Reading an antibody interface on a seahorse CARD protein

A phenylalanine on one helix of the target, flanked by arginines, offered a binder a greasy patch in charged surroundings. The target was a CARD domain-containing protein from the seahorse Hippocampus comes, possibly just one domain of it, and the binder was an antibody Fv. All structures here were computed, and the effect of each sequence change was inferred from those predictions rather than measured.

Target sequence: LLDEELRRVSTDFAERVSAEVTNQLLSDLLGASLNEGERDAIIQGHVIQTHRARALIDTVRKKGPEASRIMIFHLERRDSTLHGHLGLPRIPTPQAAKIPQALKQETSLN

Starting design: VH: QVQLVQSGAEVKKPGSSVKVSCKASGGSFSGSAISWVRQAPGQGLEWMGWIIPFLRTTNYAQKFQGRVIITADESSNTAYMELNSLKSEDTAVYYCAKSSEEAFYSGSLRDLMIFGIWGQGTMVTVSS VL: DIVLTQTPLSLPVSLGDQASISCRSSQSLVDSDGNNWLHWYLQKPGQSPKLLIYKASNRFSGVPDRFSGSGSGTDFTLKISRVEAEDLGVYFCSQNIQLNRLTFGAGTKLELK

Backbone model:
């Protein structure tokens, strides 16, 4: 189960993830894996980055496999190197493999 | 070009349930989200919830939590919205909506909730 | 919930006029990447809504270039440089910064004087 995957990697994630990626994940997960109160508690309750990152992954994994799937999806997009280092599974996105050429061209211009 | 075709109009009594279907044609909703939005006569738009099948996740507006069930059958490219314990205030046109392929290029799940494609709407009338 | 306040609620115009519609949000709609998650839809009489502008300023495919969106944070504007008959209807702003709390403005009816 994906929440057990997050439990397995939680210490390594907390020690390695950057503050920038932590903030990006907090924003990405709002309204999906985290409610506003949970996001605010993570930010306001932890001033040390490692503690904030630990609070993030622990809050998400304790909400179950669906919430954890969403976090794993976003972690790959935000820090593919860390995602790979942690040995986390890839969450397939058919649109990434099947984007029409016109949409791919628009994405490339970013 | 994906089109969303919804089931026909329904007349319901208070206390009953309604289940509206939304079929994608001309493509698949794989990699998409399907959202449901309703509009009472003469009123604005009200988001009810979404389903993202590839993440196996649903989410409901708090107002509808406990009364709405959104499901999807990927094999038939059909999503469903069931609203239980109907009241007269639930009289509305119910729309399904999804993002176009154009929107999912940023990598954010928020892109899936930019409604580029809408169904034709299903009128649900709740009267005694 | 995030409240979107549209002004005006009714906007009478003559064809060829410039039109401007405001949407103000009770909370910031900008995410960690700097994107503004504010979108504009048009609903013509008897039709489903259709997307005009996404992420504050991007015209959706097929939307004429007389439509433009601007703004950031909490204040957003939709402009129509030269109103045509096909532009008449109700304009809604919408936000999706929180995936569980999508909301719409009350609408602005663009109508002939």
């Amino acid at each position: 189960l994906l929440d057990e995957e997050l439990r397995r990697v939680s210490t390594d994630f907390a020690e390695r993830v950057s503050a920038e990626v932590t903030n990006q994940l907090l924003s990405d997960l709002l309204g999906a894996s985290l409610n506003e109160g949970e996001r605010d508690a993570i930010i306001q309750g932890h001033v040390i980055q490692t503690h904030r990152a630990r609070a993030l992954i622990d809050t998400v994994r304790k909400k179950g496999p669906e919430a954890s799937r969403i976090m794993i999806f976003h972690l790959e997009r935000r820090d593919s190197t860390l995602h790979g280092h942690l040995g986390l599974p890839r969450i397939p996105t058919p649109q990434a493999a099947k984007i029409p050429q016109a949409l791919k061209q628009e994405t490339s211009l970013n | 070009q994906v089109q969303l075709v919804q089931s026909g109009a329904e007349v319901k009594k208070p206390g009953s349930s309604v289940k509206v279907s939304c079929k994608a044609s001309g493509g698949s909703f794989s990699g998409s989200a399907i959202s449901w939005v309703r509009q009472a006569p003469g009123q604005g738009l009200e988001w009810m919830g979404w389903i993202i099948p590839f993440l196996r996740t649903t989410n409901y507006a708090q107002k509808f939590q406990g009364r709405v069930i959104i499901t999807a059958d990927e094999s038939s490219n059909t999503a469903y919205m069931e609203l239980n314990s109907l009241k007269s205030e639930d009289t509305a046109v119910y729309y399904c909506a999804k993002s176009s392929e154009e929107a999912f290029y940023s990598g954010s799940l928020r892109d899936l909730m930019i409604f580029g494609i809408w169904g034709q709407g299903t009128m649900v009338t709740v009267s005694s | 919930d995030i409240v979107l306040t549209q002004t005006p609620l009714s906007l009478p115009v003559s064809l060829g006029d410039q039109a401007s519609i405001s949407c103000r949000s009770s909370q910031s709609l900008v995410d960690s990447d700097g994107n503004n998650w504010l979108h504009w839809y048009l609903q013509k009489p008897g039709q489903s809504p259709k997307l005009l502008i996404y992420k504050a300023s991007n015209r959706f495919s097929g939307v004429p270039d007389r439509f433009s969106g601007s703004g950031s944070g909490t204040d957003f504007t939709l402009k129509i440089s030269r109103v045509e008959a096909e532009d008449l209807g109700v304009y809604f702003c919408s936000q999706n910064i929180q995936l569980n709390r999508l909301t719409f403005g009350a609408g602005t009816k663009l109508e002939l004087k």

Binder residues carry the prefix H: for the heavy chain or L: for the light chain, and target residues have no prefix. Numbering is sequential along each chain.

That phenylalanine was F73. In the starting model, H:F54 and H:L55 of CDR-H2 and H:L109 of CDR-H3 gathered around it. The light chain met the target loop at L30 and G31 through backbone hydrogen bonds and formed salt bridges with R78 and E36. Each mutant was made from the best design so far and compared with it.

After H:R56L, the binder showed a predicted gain in affinity. The arginine, in CDR-H2, had lain against R69, bringing two positive charges close together. Leucine kept the contact without the charge, and the backbone of neighbouring H:L55 gained a hydrogen bond to R69. Relief of repulsion was the likely reason, since an arginine's hydrocarbon stem is a reasonable surface for a leucine to rest on. The replacement was carried forward.

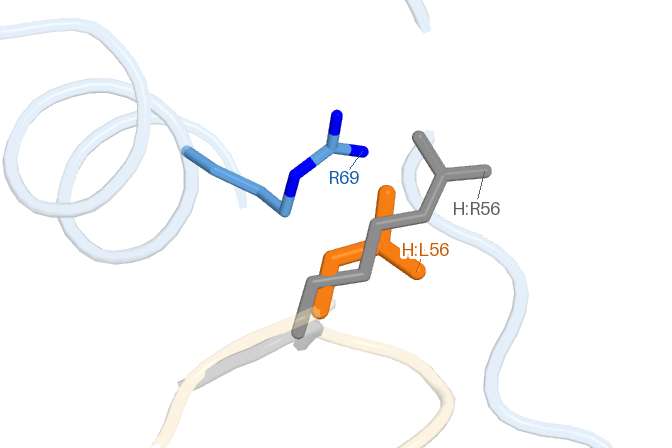
H:R56L beside R69, with the old side chain gray, the new one orange and the target's residues blue. The close-ups each come from a single predicted structure, whose polar contacts are dashed; only those that persist from model to model count as bonds in the text.

For the H:S32Q/H:L109I mutant, predicted binding was far worse. H:S32 in CDR-H1 had only grazed Q95, whereas H:L109 had rested on F73 and H74. The mutant could not be placed on the target reliably, so its contacts were unknown. Isoleucine branches closer to the backbone than leucine and may have fitted the aromatic pair poorly, but the longer glutamine could also have been responsible.

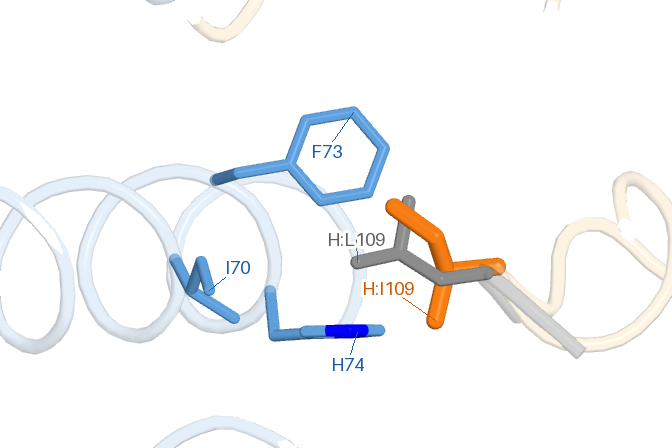
H:L109I with I70, F73 and H74.

With H:T57H/H:S106Q, the complex was expected to be much less stable. H:T57 in CDR-H2 had brushed E66 and I70, and H:S106 in CDR-H3 had made no lasting contact. Both side chains grew, and no dependable binding arrangement emerged. Crowding was possible, although such faint original contacts did not explain the loss.

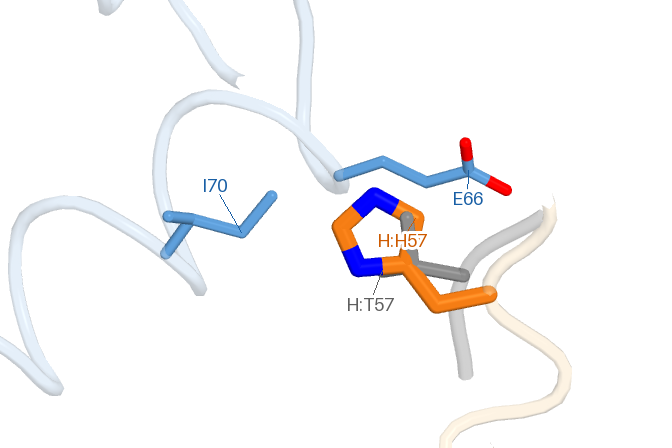
H:T57H near E66 and I70.

The computation for H:L56Y/H:S106L gave much weaker binding. The leucine against R69 became a bulky aromatic, and the small serine became hydrophobic. The binder's position on the target was left uncertain. H:S106 had now been enlarged in two unfavourable mutants, which suggested limited room there, but each time another replacement could have been the cause.

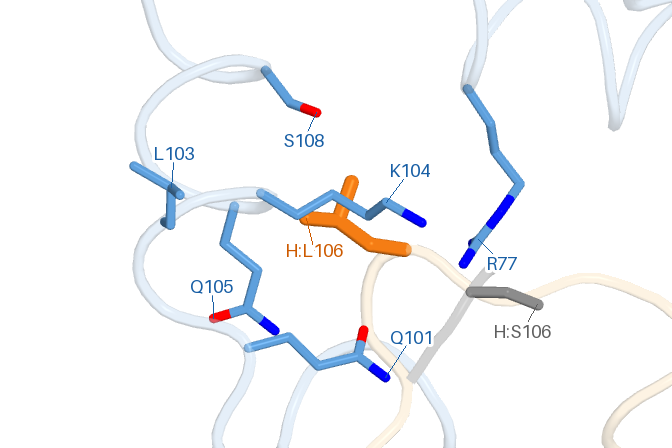
H:S106L with nearby target residues, including R77, Q101 and L103.

After H:G31T/H:Y105L, predicted affinity fell sharply. H:G31 in CDR-H1 had sat at the fringe of P94 and Q95, while H:Y105 in CDR-H3 had no consistent partner on the target. No trustworthy model of the complex resulted. Glycine permits backbone angles that threonine resists, so an altered loop shape was one possibility, but the two replacements could not be separated.

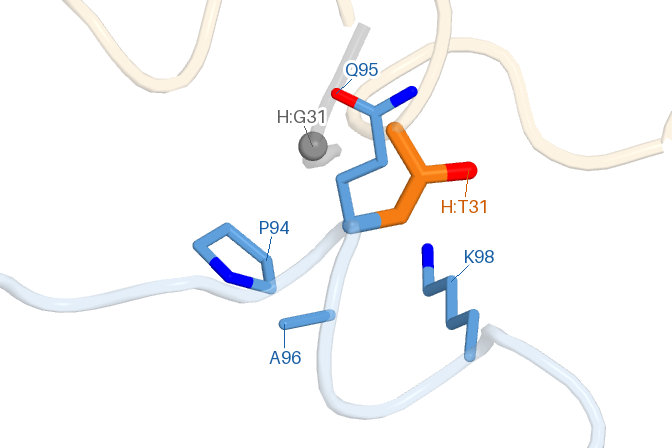
H:G31T near P94, Q95, A96 and K98.

The H:F104S/H:R110Y mutant was predicted to bind far worse. Both positions lay in CDR-H3, where H:F104 had lightly met Q95 and I99 and H:R110 had donated a hydrogen bond to the backbone of S27. The mutant found no convincing placement. Serine gave up an aromatic surface, and tyrosine lacked the flexible reach and positive charge with which arginine engages a backbone carbonyl. Either loss could have mattered.

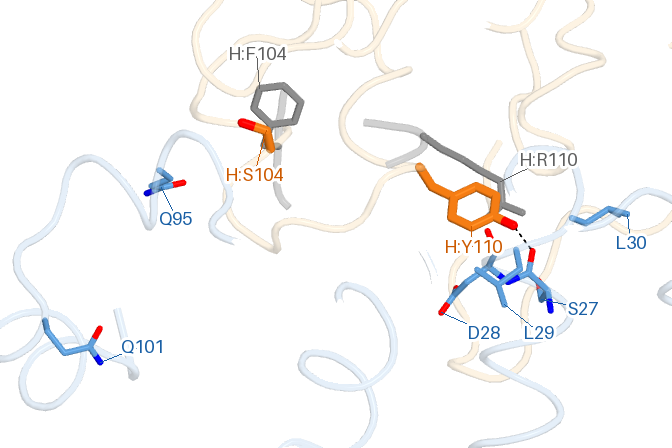
H:R110Y and H:F104S with target residues including S27, D28, Q95 and Q101.

With H:F54Y alone, the modelled complex was much less stable. The phenylalanine had nestled against F73 and T93, and with tyrosine the prediction no longer settled on a reliable interface. The only chemical difference was a hydroxyl group. This suggested a snug site with either no room for the extra oxygen or no hydrogen-bond partner to repay its burial.

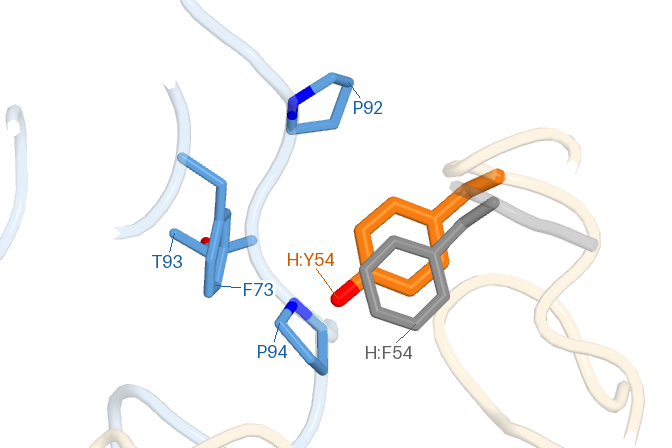
H:F54Y with F73, P92, T93 and P94.

The computation for H:G107F/L:N100D gave tighter binding. H:G107 in CDR-H3 had reached R77 through a backbone hydrogen bond, and phenylalanine now laid a side chain against that residue, a sensible pairing because aromatic rings associate well with arginine. In CDR-L3, L:D100 kept the asparagine's contact and backbone hydrogen bond with G31. The visible change was at the phenylalanine, but neither replacement was tested alone, and both were carried forward.

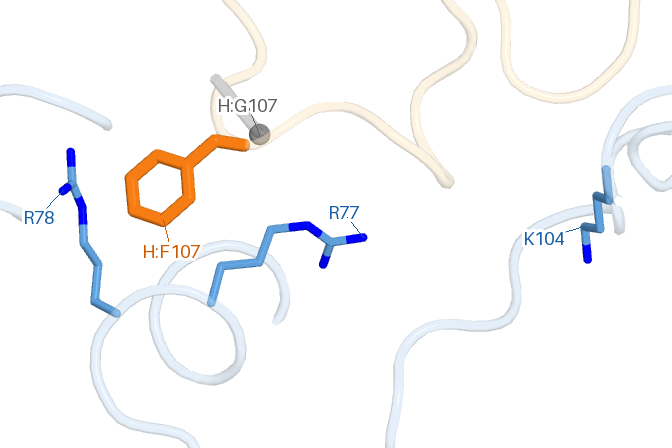
H:G107F with R77, R78 and K104.

After H:T57N, the binder showed a large predicted loss in affinity. The threonine had been in only marginal contact with E66 and I70, yet the asparagine mutant could not be positioned with any certainty. Asparagine is more polar and lacks threonine's methyl group, but the contacts did not account for so large an effect.

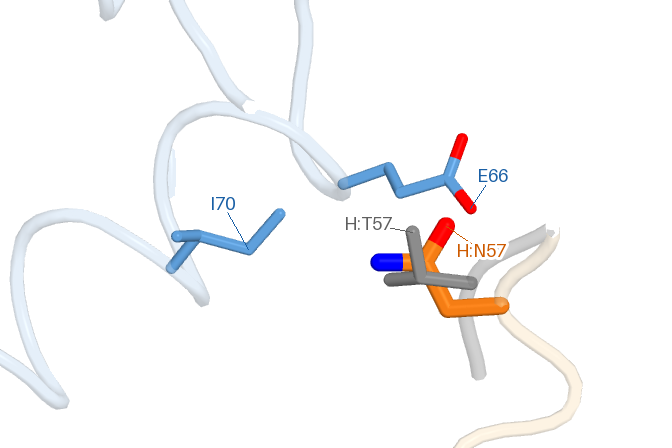
H:T57N near E66 and I70.

For the H:S30R/L:D33Y mutant, predicted binding was far worse. H:S30 in CDR-H1 had lain against P94, and L:D33 in CDR-L1 had formed the salt bridge with R78. The new interface was too uncertain to read. Tyrosine could not supply the negative charge for that bridge, and arginine brought bulk and positive charge to a small contact, so each replacement was a plausible cause.

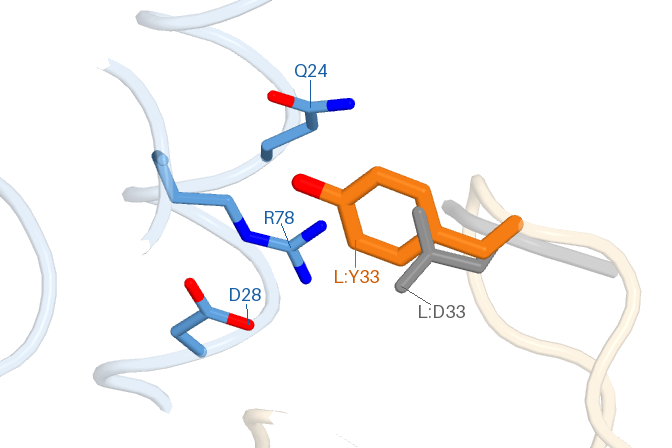
L:D33Y with Q24, D28 and R78.

With H:A103L/L:D31G, the complex was expected to be much less stable. H:A103 in CDR-H3 had skimmed R77, and L:D31 in CDR-L1 had skimmed S27. Neither new residue held a contact, and the binder shifted on the target. H:R110 gained a hydrogen bond to the backbone of L30, and L:Q98 gained one to E36. However, the salt bridge from L:D33 to R78 disappeared, as did the contact of L:Q98 with L30 and the backbone hydrogen bond from L:L99 to L30. The new bonds apparently did not compensate, and positions at the margin seemed able to influence how the whole binder sat.

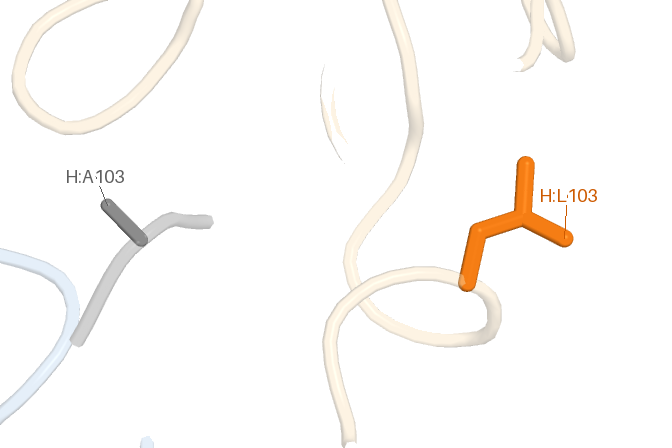
H:A103L, with no target residue close enough to be drawn.

The computation for H:Y105N gave tighter binding. The tyrosine had made no sustained contact, and the asparagine only just reached P100 and L103. The clearer changes lay elsewhere, as H:F54 and H:F104 both gained contact with A97, and H:E101 with A96. Removing a large ring may have let this stretch of the target settle closer. Leucine at this position had fared badly, though only alongside H:G31T, so a need for polarity was not established. H:Y105N was carried forward.

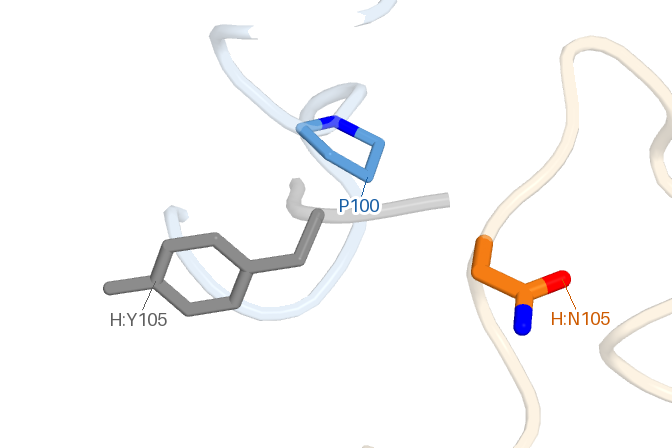
H:Y105N near P100.

After H:T57N/L:Q98I, predicted affinity rose. H:N57 lay against I70, as the threonine had in the best design so far. In CDR-L3, isoleucine kept the glutamine's contact with L30, a natural hydrophobic partner, and also reached E36. H:L55 gained contact with I70, while L:S32 lost a backbone hydrogen bond to S27. Because H:T57N had been strongly unfavourable earlier, it was tempting to credit the isoleucine. Yet H:Y105N had entered in the meantime and L:Q98I was never tried alone, so the safer inference was that the effect of H:N57 depended on its context. Both replacements were carried forward.

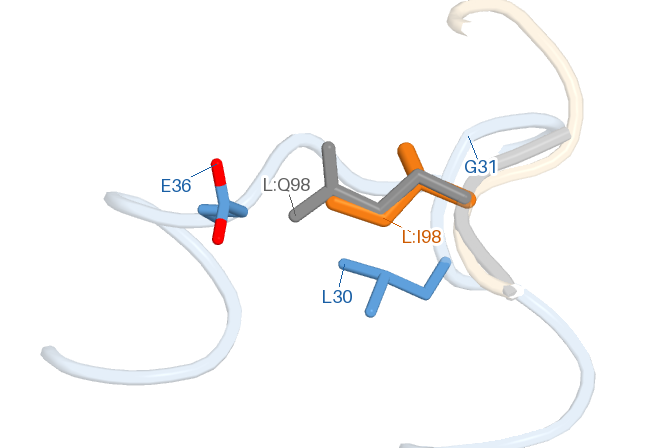
L:Q98I with L30, G31 and E36.

For the H:L55F/H:L109G mutant, predicted binding was far worse. Both leucines had pressed against I70 and F73, and H:L109 also against H74. No credible complex was obtained. Phenylalanine may have overfilled one side of the patch, while glycine would have left the other side bare and loosened CDR-H3. Both mutants that altered H:L109 fared badly, although each carried a second replacement.

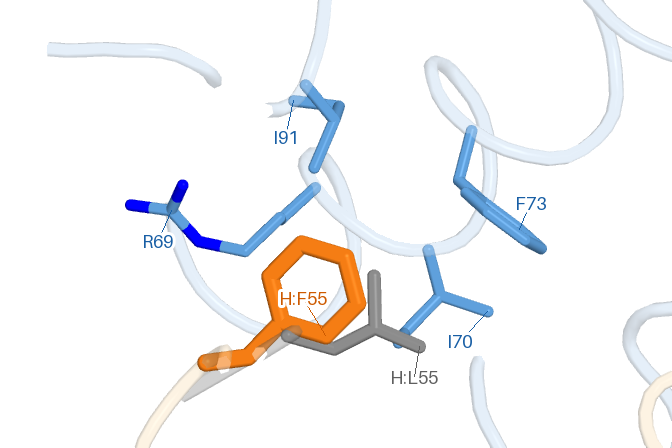
H:L55F with R69, I70, F73 and I91.

The best design overall carried H:R56L/H:T57N/H:Y105N/H:G107F/L:Q98I/L:N100D. It was predicted to bind far better than the starting design, and its interface was modelled with confidence. In that model, H:F107 touched R77, R78, I99 and L103, and the backbones of both H:S106 and H:F107 hydrogen-bonded to R77.

Final design: VH: QVQLVQSGAEVKKPGSSVKVSCKASGGSFSGSAISWVRQAPGQGLEWMGWIIPFLLNTNYAQKFQGRVIITADESSNTAYMELNSLKSEDTAVYYCAKSSEEAFNSFSLRDLMIFGIWGQGTMVTVSS VL: DIVLTQTPLSLPVSLGDQASISCRSSQSLVDSDGNNWLHWYLQKPGQSPKLLIYKASNRFSGVPDRFSGSGSGTDFTLKISRVEAEDLGVYFCSQNIILDRLTFGAGTKLELK

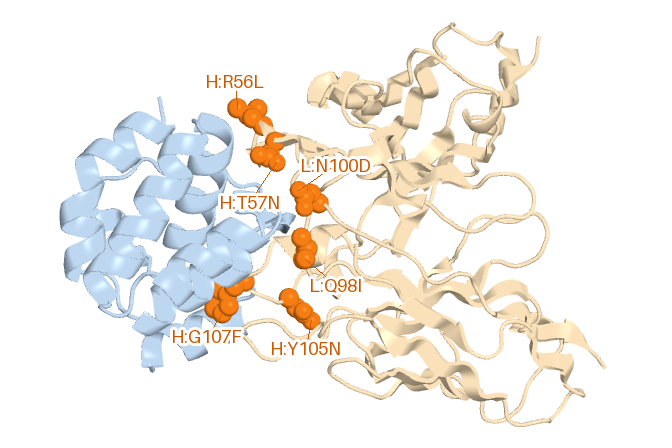
The whole final complex, with the target pale blue, the binder pale orange and the side chains that differ from the start as orange spheres.

For this target, the predictions favoured a closely fitted hydrophobic cover over I70, F73 and H74, made of phenylalanine at H:54 and leucines at H:55 and H:109. Around it, they favoured an uncharged leucine at H:56 against R69 and a compact asparagine at H:105. An aromatic ring at H:107 against R77 and an isoleucine at L:98 against L30 also belonged to the best design, though each arrived with a partner replacement. The polar anchors that persisted were an aspartate at L:33 for R78, an arginine at H:110 for the backbone of S27, and the backbone of L:L99 for L30.

The clearest things to avoid, by these predictions, were a positive charge beside R69 and a hydroxyl on the ring at H:54. Paired replacements also argued, less firmly, against reshaping the leucines around F73, removing the polar anchors, or enlarging small residues at the rim such as H:S30, H:G31, H:S32, H:A103 and H:S106.